# Tuning a minibinder against a DUF4878 domain-containing protein

Target, a DUF4878 domain-containing protein from Thermocrispum: MAGIAGVLTACGAAEQPDGARTAADSGEAAAAADPVKQVQNKTVDSKQRDREKVVRVIDDFHRAVDRGDGKRACALLTSTLRDVYAMNPGASNCAEGVEYTHEQLNGAKMSALKVAPEDVRVKGREAIVSHKLIAKRNHTKASATDSYNLVRSGGTWKIDYVG

Starting minibinder, 93 residues: FIEELKRIFKKIRKDEEDDDDDDDEEFLIERLKKKAFFKILAVVKAVKNDPKNKELRKKLKRIRALLQGQHGFLPNYLINLIDKLLEEEEEES

In silico complex, binder last:
């Protein structure tokens, strides 16, 4: 008789960012649902895994910015984009630049933006998430919605451009 | 240089009106966006390293005007950086 579930409840509830999201970290856990392990279509499976990874990188970046966690957010950026954040006045590095950006959001939540794997286009080591697809999913205007560009290096996807 | 940026931004705007979903064309447009961004970033870095250079400052002012016609996080972020760089140089006249 083990009370396994009781331990998890204490952790998540105590650390809330802003009272809007007591369960914000609960969902994303884990490995995607069992993929059935189909070997019939390796190229399609590989791109699907890449698309899923891209979505996680974007979501992880948004959540890190929302928390003001500059160190984690910068780990998800390419070195070029990290250099841009490091140019923020008063910033000594990318993390401080991201923390400044967090303050400029003034409570807006980037993690509210919904992106799904089918929104991602992958071509070799490049990926884009089109502002038109993002706008459709989020019921926003395409002209006010940004595209995301990511690159893969060493098996890791990083955000290279947002605009 | 500035004319190249104008052509890039014009092409980006034209493609948005074209409603074309070709994957290769989408990647081409996004690469053009990044190309423009990297060119602008190089000028920003050059001004930081040589803040009294009048030619670079004039180029930066023109770049700022082009960025005001764009939407998105990075164009706005660059505008803020450019404004701070131009403000510092104005004090030194």
């Amino acid at each position: 008789m083990a009370g396994i579930a009781g331990v998890l409840t204490a952790c998540g509830a105590a650390e809330q960012p802003d009272g809007a999201r007591t369960a914000a970290d609960s969902g994303e856990a884990a490995a995607a649902a069992d993929p059935v392990k189909q070997v019939q279509n390796k190229t399609v499976d590989s791109k699907q895994r890449d698309r899923e990874k891209v979505v996680r990188v974007i979501d992880d970046f948004h959540r890190a910015v929302d928390r003001g966690d500059g160190k984690r957010a910068c780990a998800l950026l390419t070195s070029t984009l990290r250099d841009v954040y490091a140019m923020n006045p008063g910033a000594s590095n990318c993390a401080e630049g991201v923390e400044y950006t967090h303050e400029q959001l003034n409570g807006a939540k980037m993690s509210a933006l919904k992106v799904a794997p089918e929104d991602v286009r992958v071509k070799g080591r490049e990926a884009i998430v089109s502002h038109k697809l993002i706008a459709k999913r989020n019921h926003t205007k395409a002209s006010a919605t940004d595209s995301y560009n990511l690159v893969r290096s060493g098996g890791t996807w990083k955000i290279d451009y947002v605009g | 240089f500035i004319e190249e940026l104008k052509r890039i931004f014009k092409k980006i705007r034209k493609d948005e009106e074209d409603d074309d979903d070709d994957d290769d064309e989408e990647f081409l447009i996004e690469r053009l966006k990044k190309k423009a961004f990297f060119k602008i970033l190089a000028v920003v870095k050059a001004v930081k390293n040589d803040p009294k250079n009048k030619e670079l400052r004039k180029k930066l002012k023109r770049i700022r005007a082009l960025l005001q016609g764009q939407h998105g996080f990075l164009p706005n972020y660059l505008i803020n950086l450019i404004d701070k760089l131009l403000e510092e140089e104005e004090e030194e006249s």

The target site has a charged strand surface bearing R121, K123 and E126, and a largely nonpolar patch around L81, V84, Y85, M87, Y161 and V162. Binder helix 2 spans both, while helix 4 covers the patch and reaches target loop residue P89. All structures and binding effects here are computed, not measured.

Each mutant is built on and compared with the reference, the best design so far. Mutations always belong to the binder.

## 1. H71->R and N80->F

Problem: H71 rests against target S143, and N80 has no lasting contact. Do H71->R and N80->F leave predicted affinity intact?

Solution: No, predicted affinity increases, and this mutant becomes the reference. R71 keeps its contact and hydrogen-bonds to the target T145 backbone, while F80 meets target P89. Aromatic rings pack well on proline, though either mutation could be responsible.

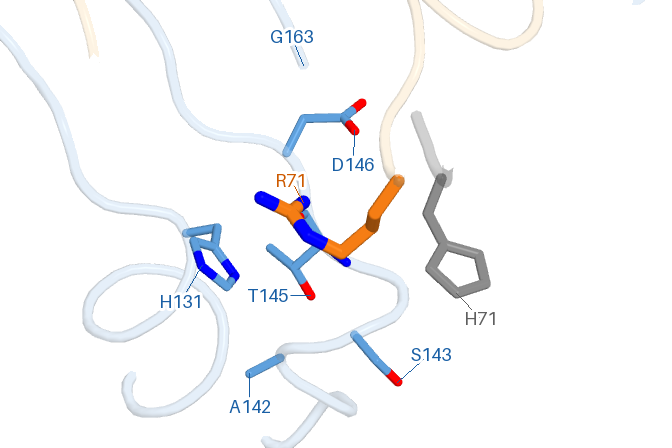
H71->R near target S143, T145 and D146, with the old side chain gray, the new one orange and target residues blue. The close-ups each come from a single predicted structure, whose polar contacts are dashed; the text follows the consensus of the predictions, so the two can differ.

## 2. F27->D and Y77->F

Problem: F27 lies across target R121, V122, K123, E126 and I128. Y77 touches target V84 and hydrogen-bonds to N88. In the model, do F27->D and Y77->F tighten or loosen the complex?

Solution: They tighten the modelled complex, and both join the reference. D27 forms salt bridges with target R121 and K123, and F77 contacts target V84, Y85 and N88. Each plausibly suits its surroundings better, one basic and the other largely nonpolar.

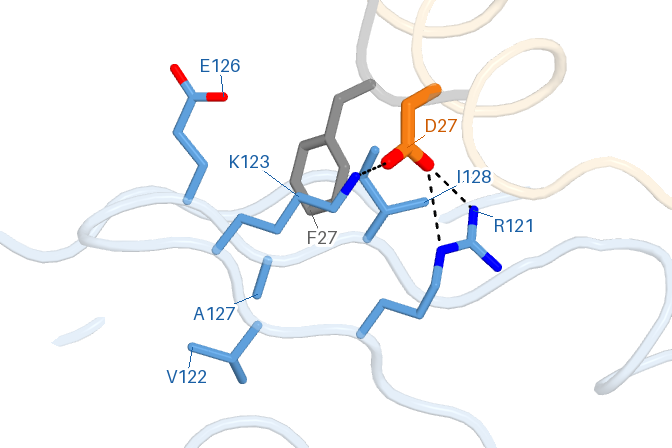
F27->D beside target R121, K123 and I128.

## 3. K45->W and F73->W

Problem: K45 pairs with target D83 and touches M87. F73 contacts target G6, Y85 and V162. Do K45->W and F73->W weaken or strengthen the predicted grip?

Solution: They weaken the predicted grip, so the reference stands. W45 retains only target M87, while W73 touches target V84, Y85 and V162. The lost salt bridge or the bulkier ring at 73 may be the cost.

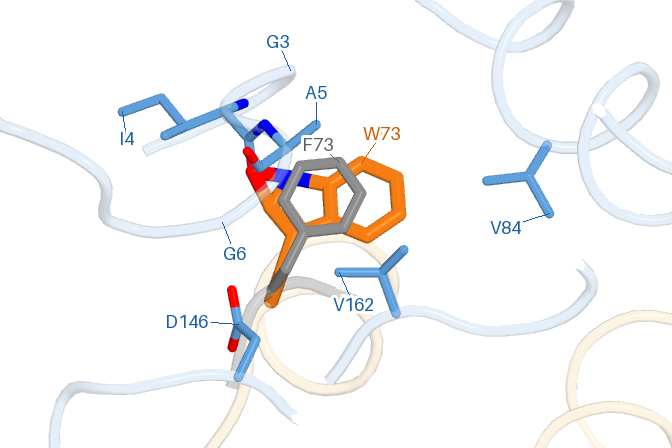
F73->W near target V84, D146 and V162.

## 4. P75->V and F80->Q

Problem: P75 grazes target Y161, and F80 sits on target P89. Does the mutant with P75->V and F80->Q gain or lose predicted affinity?

Solution: It loses predicted affinity and is set aside. V75 remains marginal, and Q80 finds no stable partner. Losing the ring against target P89 is a likely cause, although replacing proline could also alter helix 4.

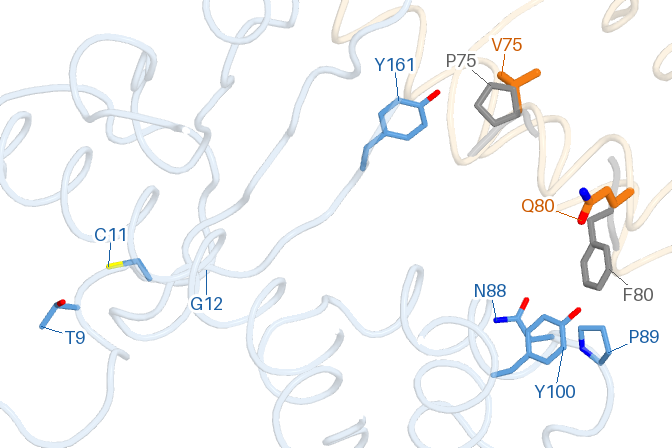
F80->Q and P75->V with target P89, Y100 and Y161.

## 5. K33->P and L41->F

Problem: K33 lies against target Y161 and hydrogen-bonds to the G163 backbone. L41 touches target V84. With K33->P and L41->F, is predicted binding increased, decreased or unchanged?

Solution: Predicted binding is decreased, and neither is kept. F41 touches target D83, V84 and M87, but P33 loses the hydrogen bond and the binder shifts. Proline probably distorts helix 2.

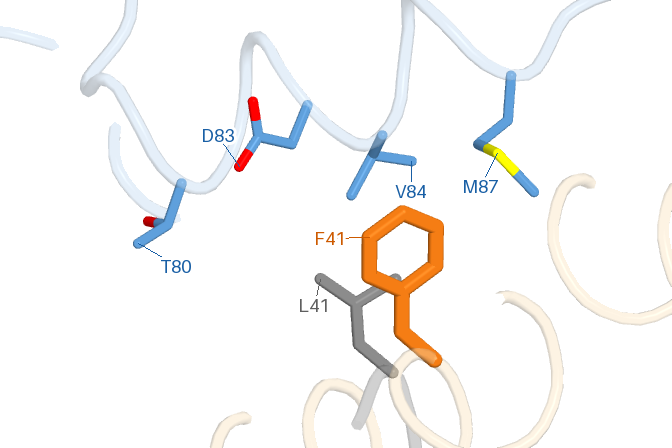
L41->F beside target D83, V84 and M87.

## 6. K33->I and R71->Y

Problem: K33 engages target Y161 and G163, while R71 only brushes target S143 in this reference. Does predicted affinity survive K33->I and R71->Y intact?

Solution: No, predicted affinity drops sharply, and the reference stays. Y71 rests on target S143. I33 keeps target Y161, but its nonpolar side chain cannot hydrogen-bond to G163, which may explain part of the drop.

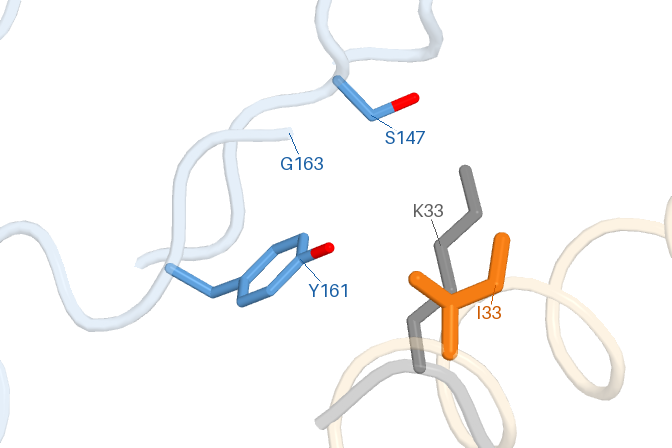
K33->I near target S147, Y161 and G163.

## 7. K33->F and F73->M

Problem: K33 contacts target Y161 and G163, and F73 meets target G6, Y85 and V162. Do K33->F and F73->M tighten or loosen the modelled complex?

Solution: They greatly loosen the modelled complex and are discarded. F33 holds only target Y161. M73 keeps target V162 and bonds through its backbone to target D146, but leaves G6 and Y85. Losing lysine's hydrogen bond and the ring's packing may both matter.

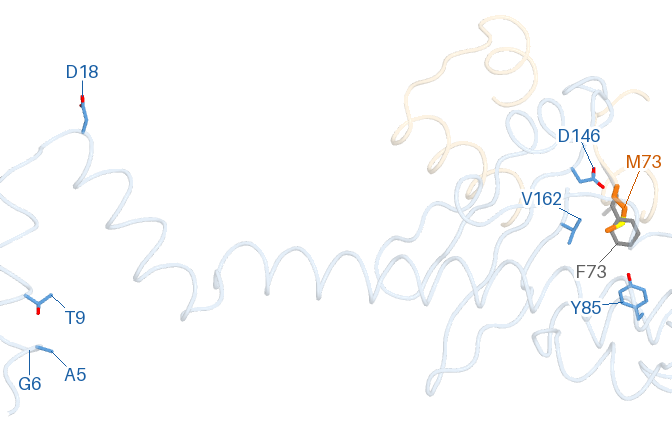
F73->M near target Y85, D146 and V162.

## 8. L74->N and F77->L

Problem: L74 nestles among target L81, Y161 and V162, pairing backbones with the last. F77 touches target V84, Y85 and N88. Do L74->N and F77->L weaken or strengthen the computed grip?

Solution: They weaken the computed grip severely, and neither carries forward. L77 retains target V84 and Y85, whereas N74 merely skims target D146. A polar amide probably cannot replace leucine in this hydrophobic patch.

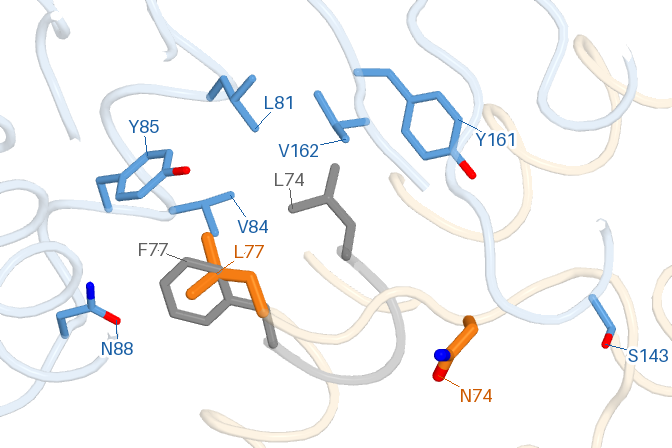
F77->L and L74->N with target L81, V84, Y85 and V162.

## 9. D23->W and F73->L

Problem: D23 forms a salt bridge with target R121, and F73 touches target G6, Y85 and V162. Is affinity predicted to be gained or lost with D23->W and F73->L?

Solution: Much predicted affinity is lost, so the reference holds. W23 leans on target R121 without pairing charges, and binder D24 and D27 each lose a salt bridge. L73 makes only a backbone hydrogen bond to target D146. Both parts of the interface appear to suffer.

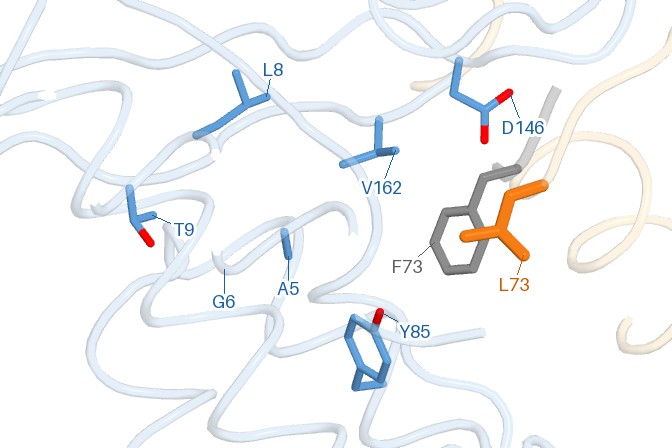
F73->L near target G6, Y85, D146 and V162.

## 10. E26->L and F73->Y

Problem: E26 pairs with target R121 and hydrogen-bonds to S130. F73 contacts target G6, Y85 and V162. Do E26->L and F73->Y leave computed binding increased, decreased or unchanged?

Solution: Computed binding is decreased, and both are dropped. L26 loses both polar contacts, and Y73 trades its packing for a backbone hydrogen bond to target D146. The added hydroxyl may fit poorly, but the missing acid could equally explain the result.

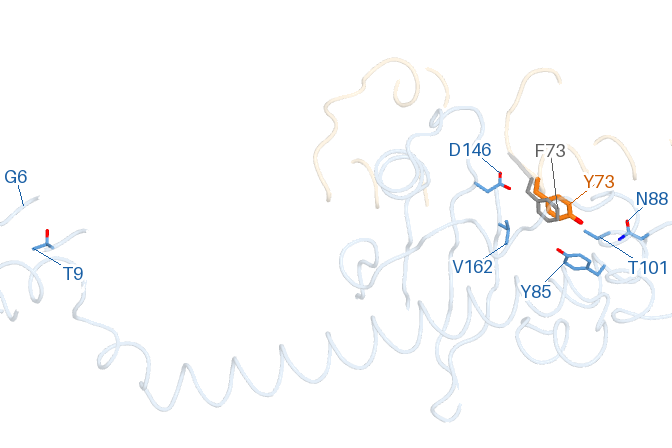
F73->Y near target Y85, D146 and V162.

## 11. V44->E and L74->N

Problem: V44 grazes target M87, and L74 sits among target L81, Y161 and V162. Do V44->E and L74->N leave predicted affinity intact?

Solution: No, predicted affinity falls steeply, and the reference remains. Neither new residue holds a contact, and the binder changes position. This second large loss involving L74->N suggests that leucine is an anchor, though neither mutant isolates it.

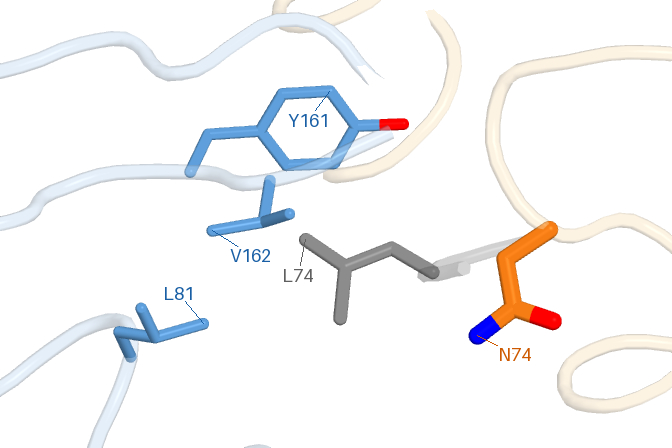
L74->N beside target L81, Y161 and V162.

## 12. K33->V and F38->Y

Problem: K33 engages target Y161 and G163, and F38 touches target T80. In the model, do K33->V and F38->Y tighten or loosen the complex?

Solution: The modelled complex is far looser, so neither stays. Y38 keeps target T80 and adds a hydrogen bond to D160, while V33 keeps only target Y161. Every replacement of K33 so far forfeits the bond to target G163, making that loss a plausible contributor.

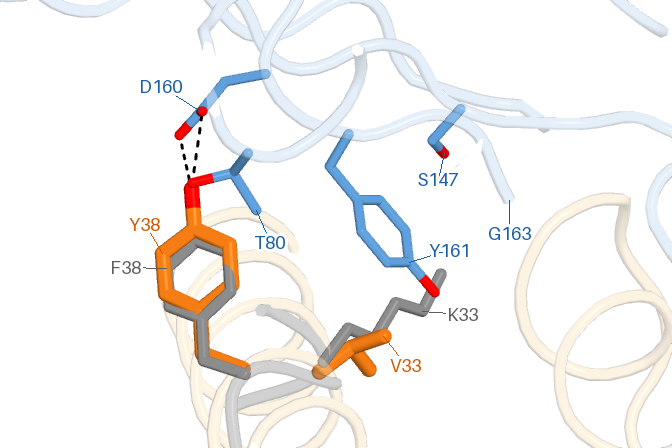
F38->Y and K33->V with target T80, D160, Y161 and G163.

## 13. E30->K and K84->R

Problem: E30 touches target I128 and hydrogen-bonds to S147 and N149. K84 scarcely reaches target P89. Do E30->K and K84->R weaken or strengthen the expected grip?

Solution: They weaken the expected grip and are not kept. K30 gains a salt bridge to target E126, and R84 contacts target P89 and bonds to the M87 backbone. These gains apparently fail to offset losses that include glutamate's hydrogen bonds.

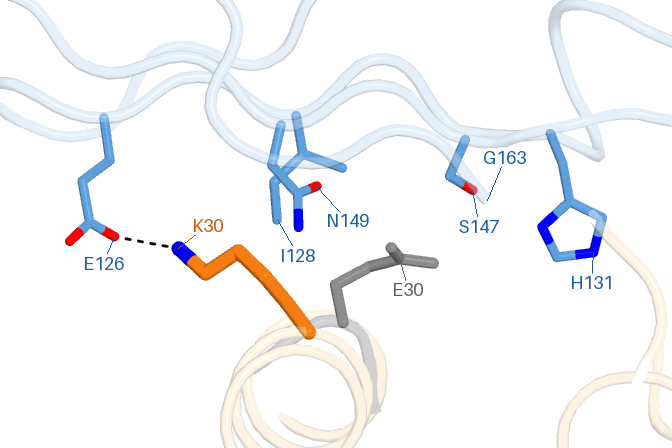
E30->K near target E126, I128, S147 and N149.

## 14. D20->N and F38->A

Problem: D20 brushes target K132, and F38 rests on target T80. After D20->N and F38->A, is predicted binding increased, decreased or unchanged?

Solution: Predicted binding is essentially unchanged, and the reference stays. The N20 backbone hydrogen-bonds to target K132, while A38 loses contact. The ring at 38 seems dispensable, unless the new bond masks its loss.

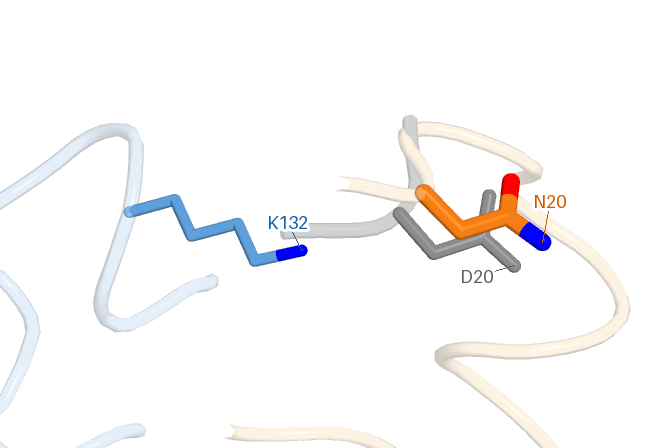
D20->N beside target K132.

## 15. E30->Q and P75->G

Problem: E30 contacts target I128, S147 and N149, and P75 skims target Y161. Does the mutant with E30->Q and P75->G gain or lose predicted affinity?

Solution: It loses predicted affinity and is set aside. Q30 hydrogen-bonds to target N149 and the G163 backbone, while binder K33 loses its contacts and G75 makes none. Glutamine may displace K33, and glycine may make helix 4 too flexible.

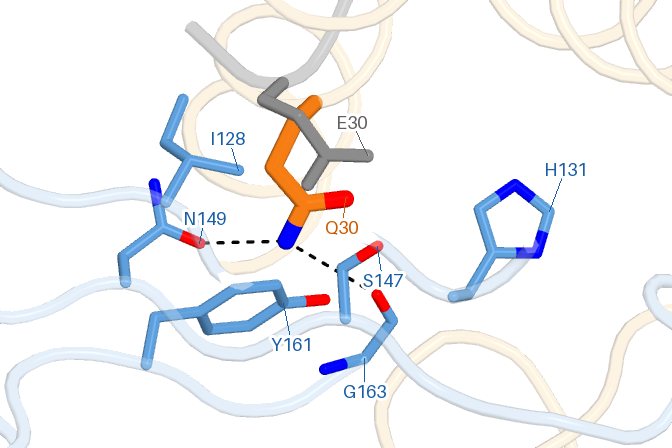
E30->Q near target S147, N149 and G163.

## 16. F1->M and K84->Y

Problem: F1 has no lasting target contact, and K84 grazes target P89. Do F1->M and K84->Y leave predicted affinity as it is?

Solution: No, predicted affinity rises, and this mutant becomes the reference. Y84 settles on target P89, binder F80 reaches target Y100, and binder K48 meets target M87. Since M1 makes no steady contact, tyrosine's packing is the likelier cause, though it is not tested alone.

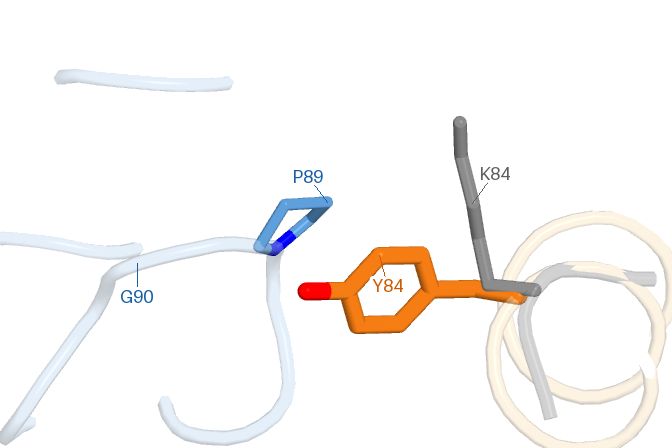
K84->Y beside target P89 and G90.

## What this target wants from a binder

The best design is mutant 16, which carries F1->M, F27->D, H71->R, Y77->F, N80->F and K84->Y. It is predicted to bind far better than the start, with a confidently modelled interface.

Final sequence: MIEELKRIFKKIRKDEEDDDDDDDEEDLIERLKKKAFFKILAVVKAVKNDPKNKELRKKLKRIRALLQGQRGFLPNFLIFLIDYLLEEEEEES

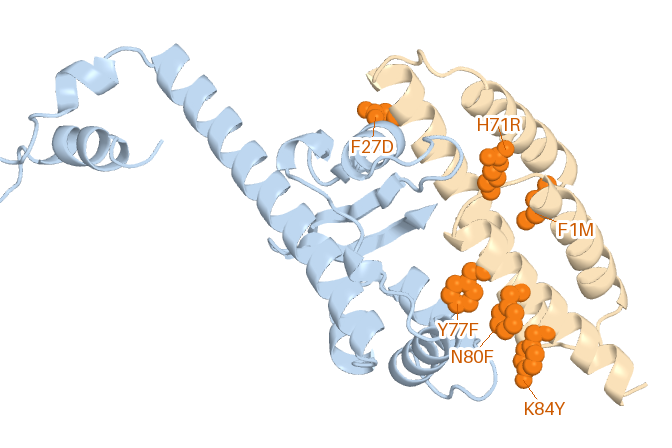
The final complex, with the target pale blue, the binder pale orange and side chains that differ from the start as orange spheres.

On binder helix 2, the predictions favor acids at 23, 24, 26 and 27 facing target R121 and K123. They also favor glutamate at 30 for target S147 and N149, and lysine at 33 for target Y161 and G163. Binder R31, K34 and K45 pair with target E126, D160 and D83, respectively.

Over the nonpolar patch, where binder F37 and L41 also sit, the predictions favor phenylalanine at 73 and 77 and leucine at 74, with aromatic rings at 80 and 84 against target P89.

They disfavor replacing binder E30, K33 or F73, putting a polar amide at 74 or 80, and trading salt bridges for hydrophobic bulk. Because every mutant carries two mutations, each single-position preference remains an inference.